# Fitting an antibody to a chromo domain

The surface covered in this exercise belongs to a chromo domain-containing protein from Hirsutella rhossiliensis. It runs across loops, adjoining strands and parts of helices, mixing aromatic, small and charged side chains. The binder is an antibody Fv. All structures and binding effects here come from computation, and none has been measured in a laboratory.

Target sequence: MQGEKLWAIEAILDSKRTKQKGFQYHILWRGFDLEQATWEPLQNVVNAHIAIRDFEKHSKNKPRPTKQEVQNARLQAQQDVEESEAME

Starting binder: VH: EVQLVQSGAEVKKPGESLKISCQAFGYKFTRYTIEWIRQMPGQGLEWIGLILPAKDMTNYNENFKGQATLSADKSSSTAYLQWSSLKASDTAMYFCARLNSTNPGDLPYDYWGQGTMVTVSS VL: DVVMTQTPLSLPVTPGEPASISCTSGQSLVSKNGITLLHWYLQKPGQSPKLLIYKVSDRFSGVPDRFSGSGSGTDFTLKISRVEAEDVGVYFCSQALQVPVTFGQGTKLEIK

In silico complex, binder last:
Amino acid sequence: MQGEKLWAIEAILDSKRTKQKGFQYHILWRGFDLEQATWEPLQNVVNAHIAIRDFEKHSKNKPRPTKQEVQNARLQAQQDVEESEAME
Amino acid sequence: EVQLVQSGAEVKKPGESLKISCQAFGYKFTRYTIEWIRQMPGQGLEWIGLILPAKDMTNYNENFKGQATLSADKSSSTAYLQWSSLKASDTAMYFCARLNSTNPGDLPYDYWGQGTMVTVSS
Amino acid sequence: DVVMTQTPLSLPVTPGEPASISCTSGQSLVSKNGITLLHWYLQKPGQSPKLLIYKVSDRFSGVPDRFSGSGSGTDFTLKISRVEAEDVGVYFCSQALQVPVTFGQGTKLEIK
Repeated sequence: MQGEKLWAIEAILDSKRTKQKGFQYHILWRGFDLEQATWEPLQNVVNAHIAIRDFEKHSKNKPRPTKQEVQNARLQAQQDVEESEAME
Repeated sequence: EVQLVQSGAEVKKPGESLKISCQAFGYKFTRYTIEWIRQMPGQGLEWIGLILPAKDMTNYNENFKGQATLSADKSSSTAYLQWSSLKASDTAMYFCARLNSTNPGDLPYDYWGQGTMVTVSS
Repeated sequence: DVVMTQTPLSLPVTPGEPASISCTSGQSLVSKNGITLLHWYLQKPGQSPKLLIYKVSDRFSGVPDRFSGSGSGTDFTLKISRVEAEDVGVYFCSQALQVPVTFGQGTKLEIK
């Protein structure tokens, strides 16, 4: 079972894919101003299903992650949760 | 277990500054937002602001911009609240709290520090 | 800012009797995801607040089932079916829909 998402996402604003960093989403965090939005690797947001669905609905011409990118991101996200739990 | 441990009570005079700490135990500090809330004597709760330690990002209640400064030290898992030029009306119990965020977003404060009483008297 | 209004502000109760606290928000607390972001906290004497009920009606871990929450939109209620001595303290409702996070003024529950 995927662990709970730990950072509150207000909205996904944009997406891009670059050779250097791969797929990223531009994230507005709840409680922060628009100018504080950050570009995030997929693993940090892979479980934000509602935000992702909303973004894809309104951003037809923007990149979407491939199935492989999603699978890799889920594996990395699970590893991050396991490391966090081990620190307890 | 998850625990937030705050620094001890302080007695201050008007015009002095304040720095209180909130040290996190039992979870990965950088995975959660820390928020600060104060409670003036016999009154309700007032939100001060938040910090996302992983990104060193802060935002504040407009009423406290220019007075409150939030920071975090990731190596010690400690969040700080600084307050400049205290007034008697800043006498309050100051709390840090962890924001529990899930998808689709529960967003309650699931763990609170024990509070730091700050008394400002002339 | 979202205004949160609690009634009553003082609630003396005989042990074993029920108690009810009302919380009203100045605007709907339903997020675009359909989740109502209304939470209840209890601050026992000499302690920090502790989470009691989240998302209107979900009890936090360790909270007895004599506590229940209900409501929708802008009108919410916390009920205690049979008050016990350990329930004394100040009850706060809170909205988490937007910053600044805002709280009701608090309801002080006392044994009379």

Numbering is sequential along each chain, rather than by an antibody scheme. Binder residues are labelled heavy or light, and all others belong to the target. Each variant is built on and compared with the current lead, initially the starting binder.

## 1. Heavy Y32F/T102Y

Problem: Does heavy Y32F/T102Y improve or worsen predicted binding?

Solution: It worsens it greatly. In the current lead, heavy Y32 rests against L6 and heavy T102 grazes E4. The variant removes a hydroxyl from CDR-H1 and adds a bulky ring to CDR-H3. It cannot be placed reliably on the target, so contacts offer no explanation.

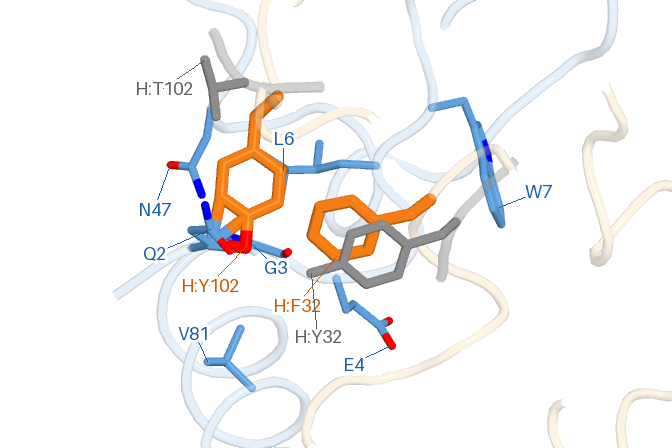
Heavy Y32F/T102Y near target E4, L6 and W7, with old side chains gray, new ones orange and target residues blue. These views use one predicted model apiece and draw its polar contacts as dashes; a bond that most other predictions lack is treated as absent in the text.

## 2. Heavy R31F

Problem: Is the heavy R31F variant expected to bind less or more avidly than the current lead?

Solution: More avidly, and it becomes the lead. In CDR-H1, heavy R31 makes a backbone hydrogen bond to W7. Phenylalanine instead lies against E4 and K5, with its backbone bonded to that of L6. The ring probably covers the nonpolar stems of those charged side chains. Elsewhere, heavy M57 reaches W29 and heavy N103 leaves A48.

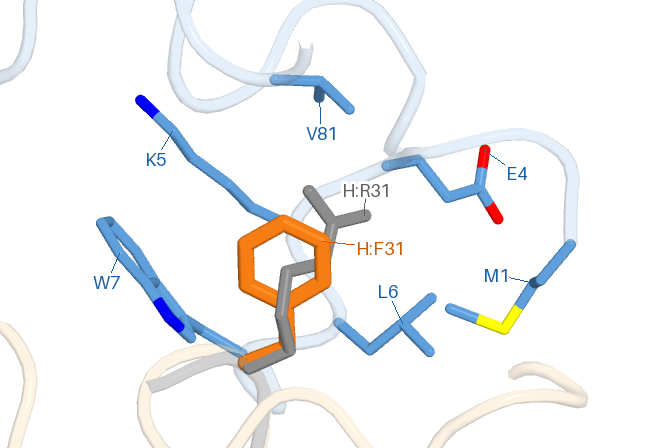
Heavy R31F near target E4, K5, L6 and W7, with the old binder laid onto the new pose.

## 3. Light K32R

Problem: Which is predicted to bind more tightly, the light K32R variant or the current lead?

Solution: Neither; they look equivalent, and the lead stays. This CDR-L1 position trades a hydrogen bond to the E10 backbone for a salt bridge with its side chain, apparently an even exchange.

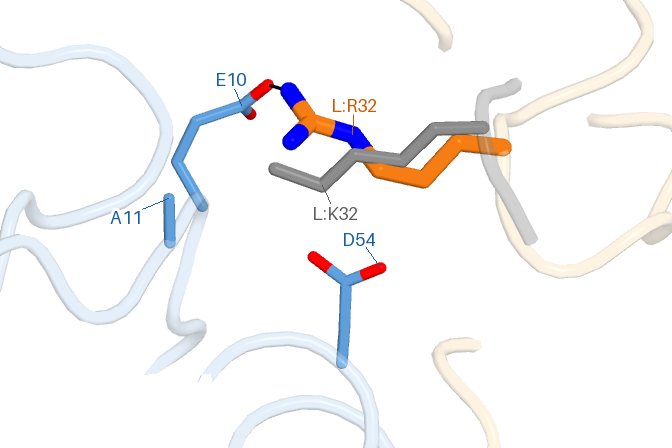
Light K32R beside target E10, A11 and D54.

## 4. Heavy N59G

Problem: Is heavy N59G predicted to strengthen or weaken binding?

Solution: To weaken it. In CDR-H2, heavy N59 hydrogen-bonds to D33 and the G31 backbone while leaning on F32. Glycine only brushes G31 and F32. The amide seems well matched to this loop's polar groups.

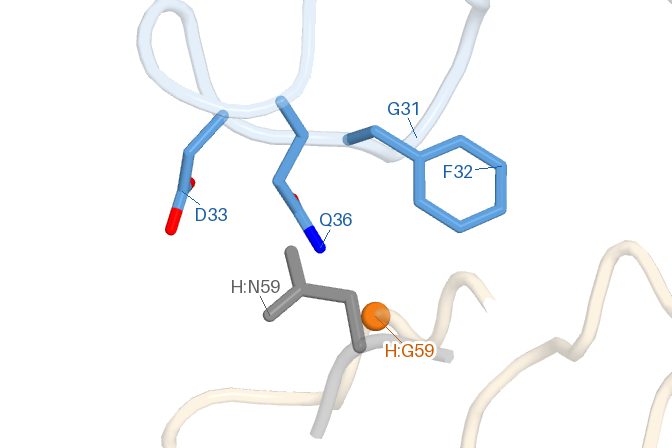
Heavy N59G beside target G31, F32 and D33.

## 5. Heavy L52I

Problem: In the model, does heavy L52I favour binding or disfavour it?

Solution: It strongly disfavours it. Heavy L52, in CDR-H2, nestles against W7 and F32, whereas isoleucine meets W29 and F32. Other contacts vanish too: heavy L50 with G31, heavy K55 with W29, and the backbone bond from heavy T58 to Q36. Branching closer to the backbone probably unsettles the loop's fit against these aromatic rings.

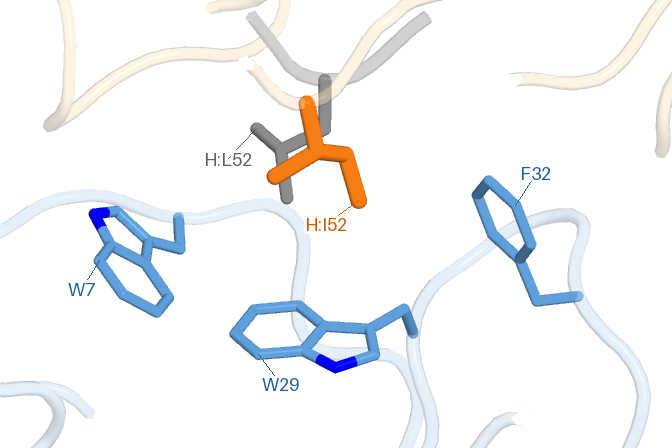
Heavy L52I among target W7, W29 and F32.

## 6. Heavy S101A/light K32R

Problem: Is heavy S101A/light K32R likely to harm binding?

Solution: No, it is predicted to be neutral, and the lead stays. In CDR-H3, heavy S101 touches A8 and hydrogen-bonds to the L6 backbone. Alanine touches both without that bond. Light R32 gives up the E10 backbone bond, this time for a salt bridge with D54. Since light K32R alone looks neutral, the serine hydroxyl seems dispensable in this lead.

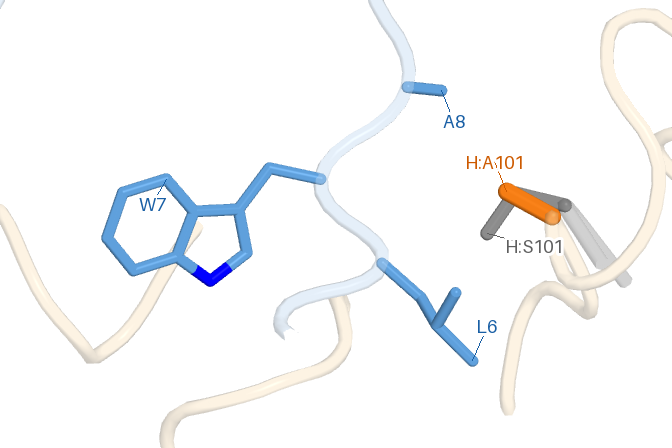
Heavy S101A beside target L6, W7 and A8.

## 7. Heavy N59Y/L107Y

Problem: Does heavy N59Y/L107Y raise or lower modelled affinity?

Solution: It lowers it sharply. Heavy Y59 lies against G31 and F32 but lacks asparagine's hydrogen bonds. In CDR-H3, heavy Y107 keeps leucine's contact with R30 and adds A8. Meanwhile heavy L50, L52 and K55 lose G31, F32 and W29 respectively. The extra bulk may displace CDR-H2, though either substitution could be responsible.

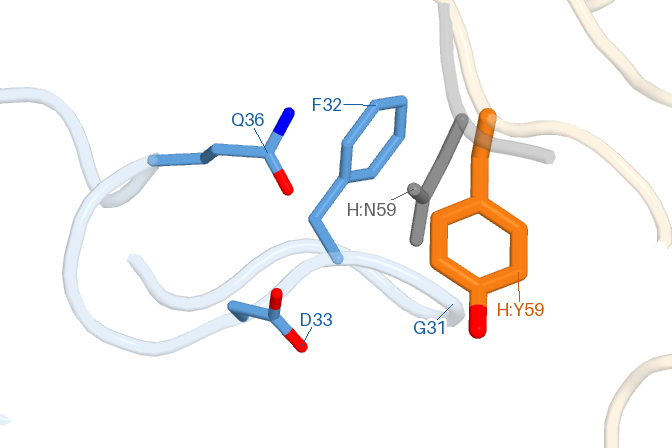
Heavy N59Y beside target G31, F32 and D33.

## 8. Light V99I

Problem: Should the light V99I variant bind less or more avidly than the current lead?

Solution: Less avidly, the prediction says. Both side chains touch G31 from CDR-L3. Heavy K55 loses W29 and heavy N103 regains A48, so the extra carbon may nudge the pose, but the local contacts give no clear reason.

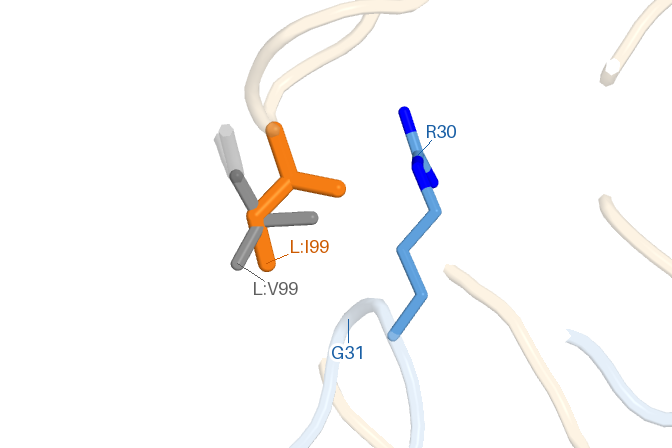
Light V99I near target R30 and G31.

## 9. Heavy P104M

Problem: Between heavy P104M and the current lead, which has the tighter computed binding?

Solution: Neither, so the lead stays. Heavy P104 in CDR-H3 only skims I50, and methionine finds no lasting partner. There is apparently little contact to lose.

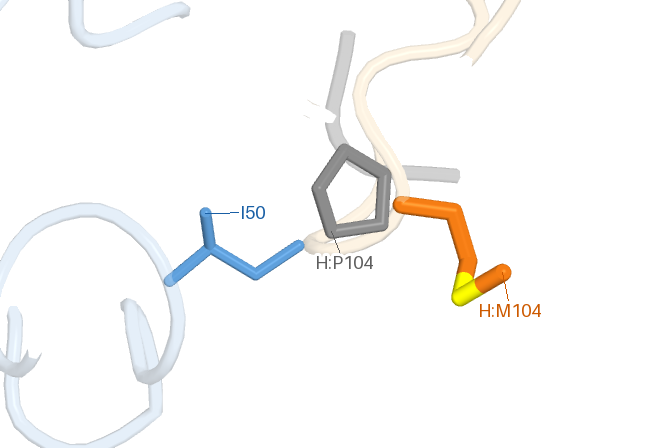
Heavy P104M near target I50.

## 10. Heavy N59M/light N33L

Problem: Is heavy N59M/light N33L predicted to strengthen or weaken binding?

Solution: To weaken it greatly. Light L33, in CDR-L1, keeps asparagine's contact with I50 and adds D54. Heavy M59 touches G31 and F32 without hydrogen-bonding, and the same CDR-H2 contacts disappear as in variant 7. That recurrence casts suspicion on replacing heavy N59, although the pair is not separated.

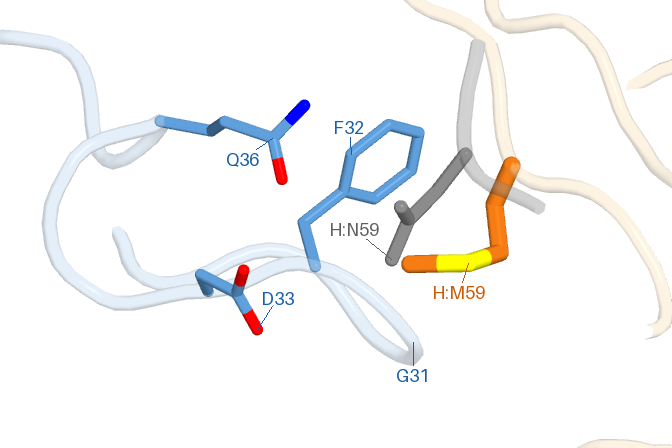
Heavy N59M beside target G31, F32 and D33.

## 11. Heavy F31R/S101G

Problem: Does heavy F31R/S101G favour or disfavour predicted binding?

Solution: It heavily disfavours it. The variant removes the ring covering E4 and K5 and the serine beside L6 and A8, and no dependable pose emerges. The starting binder does adopt a pose with heavy R31, so glycine probably contributes, perhaps by loosening CDR-H3.

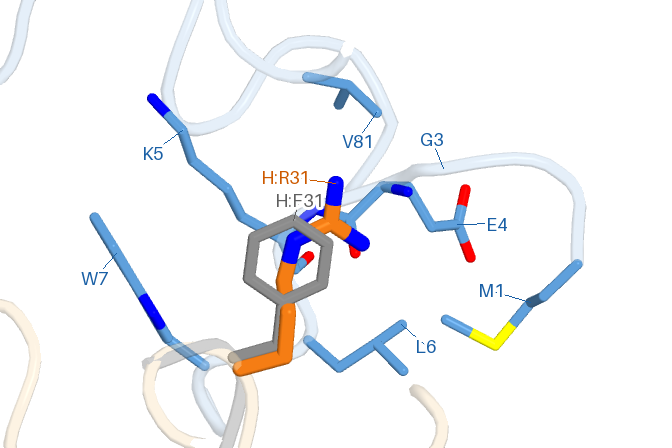
Heavy F31R near target E4, K5 and L6, with the variant laid onto the earlier design's pose.

## 12. Heavy S101R/light A96V

Problem: Is heavy S101R/light A96V expected to be harmful to binding?

Solution: Yes, very harmful. Heavy R101 still touches A8 but loses serine's bond to L6. In CDR-L3, the backbone bond from light A96 to R30 dwindles to a glancing contact with valine. Heavy F31 and Y32 also release L6, and heavy L52 releases W7. Either larger side chain might be prising the interface apart.

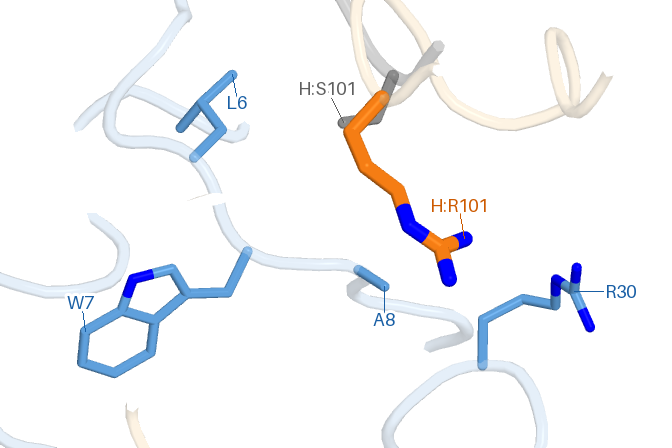
Heavy S101R near target L6, W7, A8 and R30.

## 13. Heavy T58L/S101R

Problem: Does heavy T58L/S101R improve or worsen computed binding?

Solution: It worsens it severely. In the current lead, heavy T58 makes a backbone bond to Q36 and heavy S101 sits by L6 and A8. The variant has no trustworthy pose to inspect. Heavy S101R is shared with variant 12, which suggests crowding, but it is never tested alone.

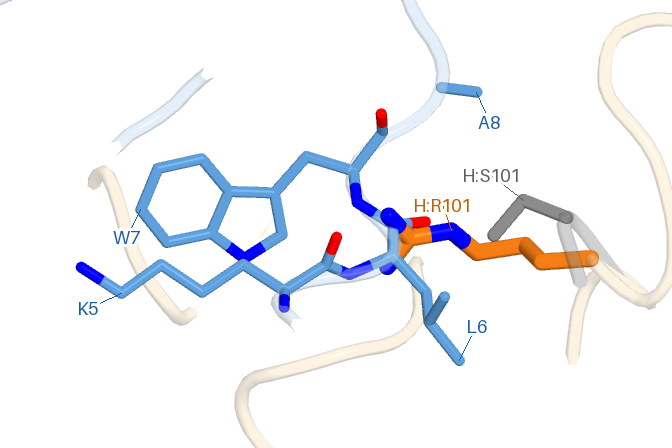
Heavy S101R near target L6, W7 and A8, with the variant laid onto the earlier design's pose.

## 14. Heavy K28I/light N33Y

Problem: Is the heavy K28I/light N33Y variant predicted to bind less or more avidly than the current lead?

Solution: More avidly, and both substitutions are carried forward. Heavy I28 in CDR-H1 touches S84 just as lysine does. Where light N33 meets only I50, tyrosine spreads across I50, A51 and D54 and hydrogen-bonds to the E10 backbone. Heavy N103 now touches I9 and bonds to the backbones of W7 and I9, while heavy S101 loses its L6 bond. The contacts point toward tyrosine, but this pair alone cannot assign credit.

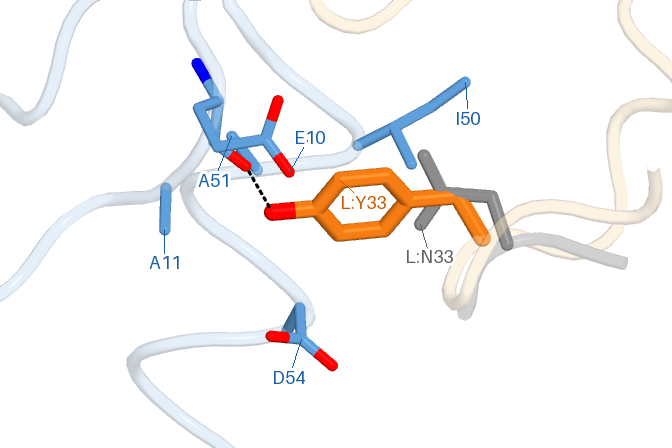
Light N33Y beside target E10, I50, A51 and D54.

## 15. Heavy P104V/light Y33M

Problem: Which should bind more tightly, heavy P104V/light Y33M or the current lead?

Solution: The current lead, by prediction. Heavy P104 now rests on I50 and A51, whereas valine scarcely reaches I50. Light M33 keeps I50 and D54 but loses A51 and the E10 bond. Heavy N103 also loses its hold on W7 and I9. Either substitution may loosen this patch.

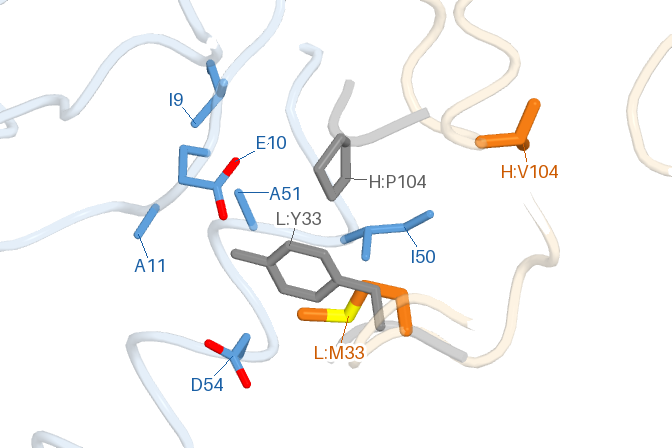
Heavy P104V/light Y33M near target E10, I50, A51 and D54.

## 16. Heavy S101A/light A96S

Problem: Is heavy S101A/light A96S predicted to strengthen or weaken binding?

Solution: To weaken it. Both positions keep their contacts, heavy A101 with A8 and light S96 with R30. Elsewhere, heavy L52 loses W29 and heavy N103 loses its W7 bond. The direct contacts do not explain the decline, and heavy S101A appears tolerated in the earlier lead.

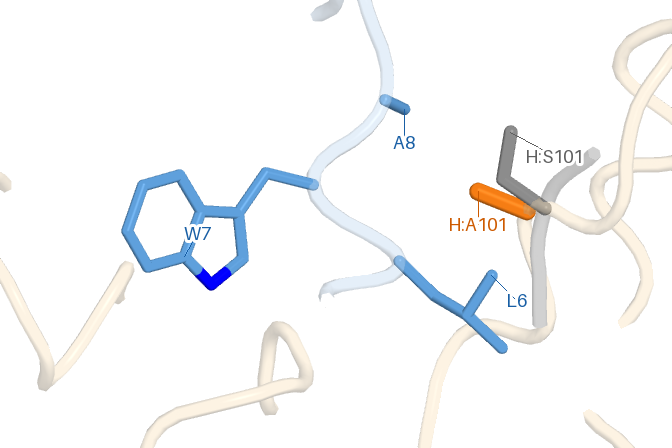
Heavy S101A beside target L6, W7 and A8.

## 17. Light Y33N

Problem: Does light Y33N favour or disfavour modelled binding?

Solution: It disfavours it. Asparagine keeps only I50, giving up A51, D54 and the E10 bond. Heavy N103 lets go of W7 and I9, though heavy S101 recovers its L6 bond. This reversal isolates tyrosine's contribution: it probably both bridges the helix and E10 and helps position CDR-H3.

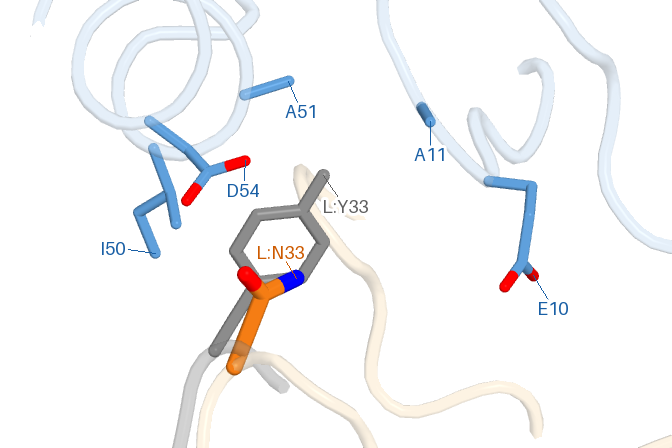
Light Y33N beside target E10, I50, A51 and D54.

## 18. Light A96P

Problem: Is light A96P likely to harm binding?

Solution: No, it is computed to be neutral, and the lead stays. Proline preserves the backbone bond to R30. Heavy N103 loses its W7 bond, so that loss alone probably does not account for variant 16.

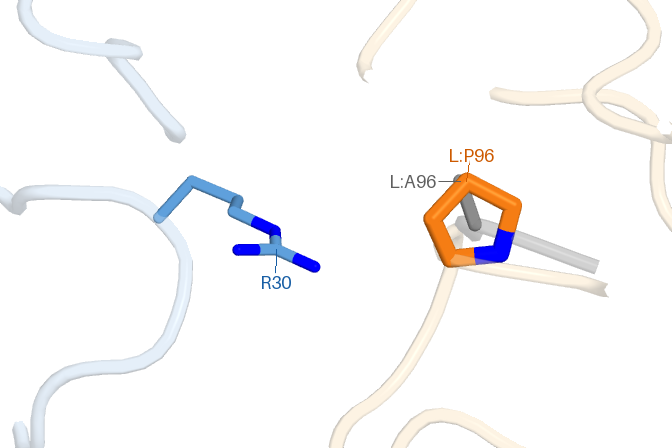
Light A96P beside target R30.

## The final design

The best design is variant 14, carrying heavy K28I/R31F and light N33Y. It is predicted to bind far better than the starting binder, with a confidently modelled interface.

Final sequence: VH: EVQLVQSGAEVKKPGESLKISCQAFGYIFTFYTIEWIRQMPGQGLEWIGLILPAKDMTNYNENFKGQATLSADKSSSTAYLQWSSLKASDTAMYFCARLNSTNPGDLPYDYWGQGTMVTVSS VL: DVVMTQTPLSLPVTPGEPASISCTSGQSLVSKYGITLLHWYLQKPGQSPKLLIYKVSDRFSGVPDRFSGSGSGTDFTLKISRVEAEDVGVYFCSQALQVPVTFGQGTKLEIK

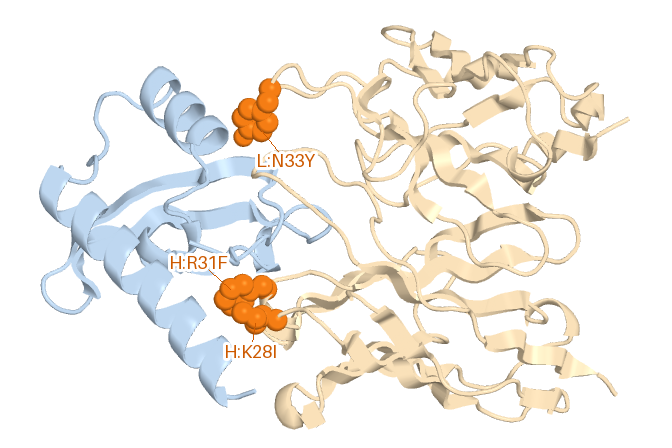
The final complex, with the target pale blue, the binder pale orange and side chains that differ from the start as orange spheres.

## What this target wants

The predictions favour aromatic rings at two positions: phenylalanine at heavy 31, covering the G3–K5 loop and V81, and tyrosine at light 33, linking the I50–D54 helix to the E10 backbone. Heavy I28 accompanies them, with no separately established benefit.

In CDR-H2, they favour leucine at heavy 52 against W7, W29 and F32, and asparagine at heavy 59 to hydrogen-bond with G31 and D33. The final model also pairs heavy E35 with R30 and heavy K55 with E40, though neither binder position is varied. Compact residues appear to suit heavy 101 and light 96 and 99, while light 32 accepts lysine or arginine.

The predictions argue against isoleucine at heavy 52 or light 99, and against giving up heavy N59 or light Y33. Less certainly, because the evidence comes from pairs, they discourage arginine or glycine at heavy 101, valine at light 96, and the heavy Y32F/T102Y combination.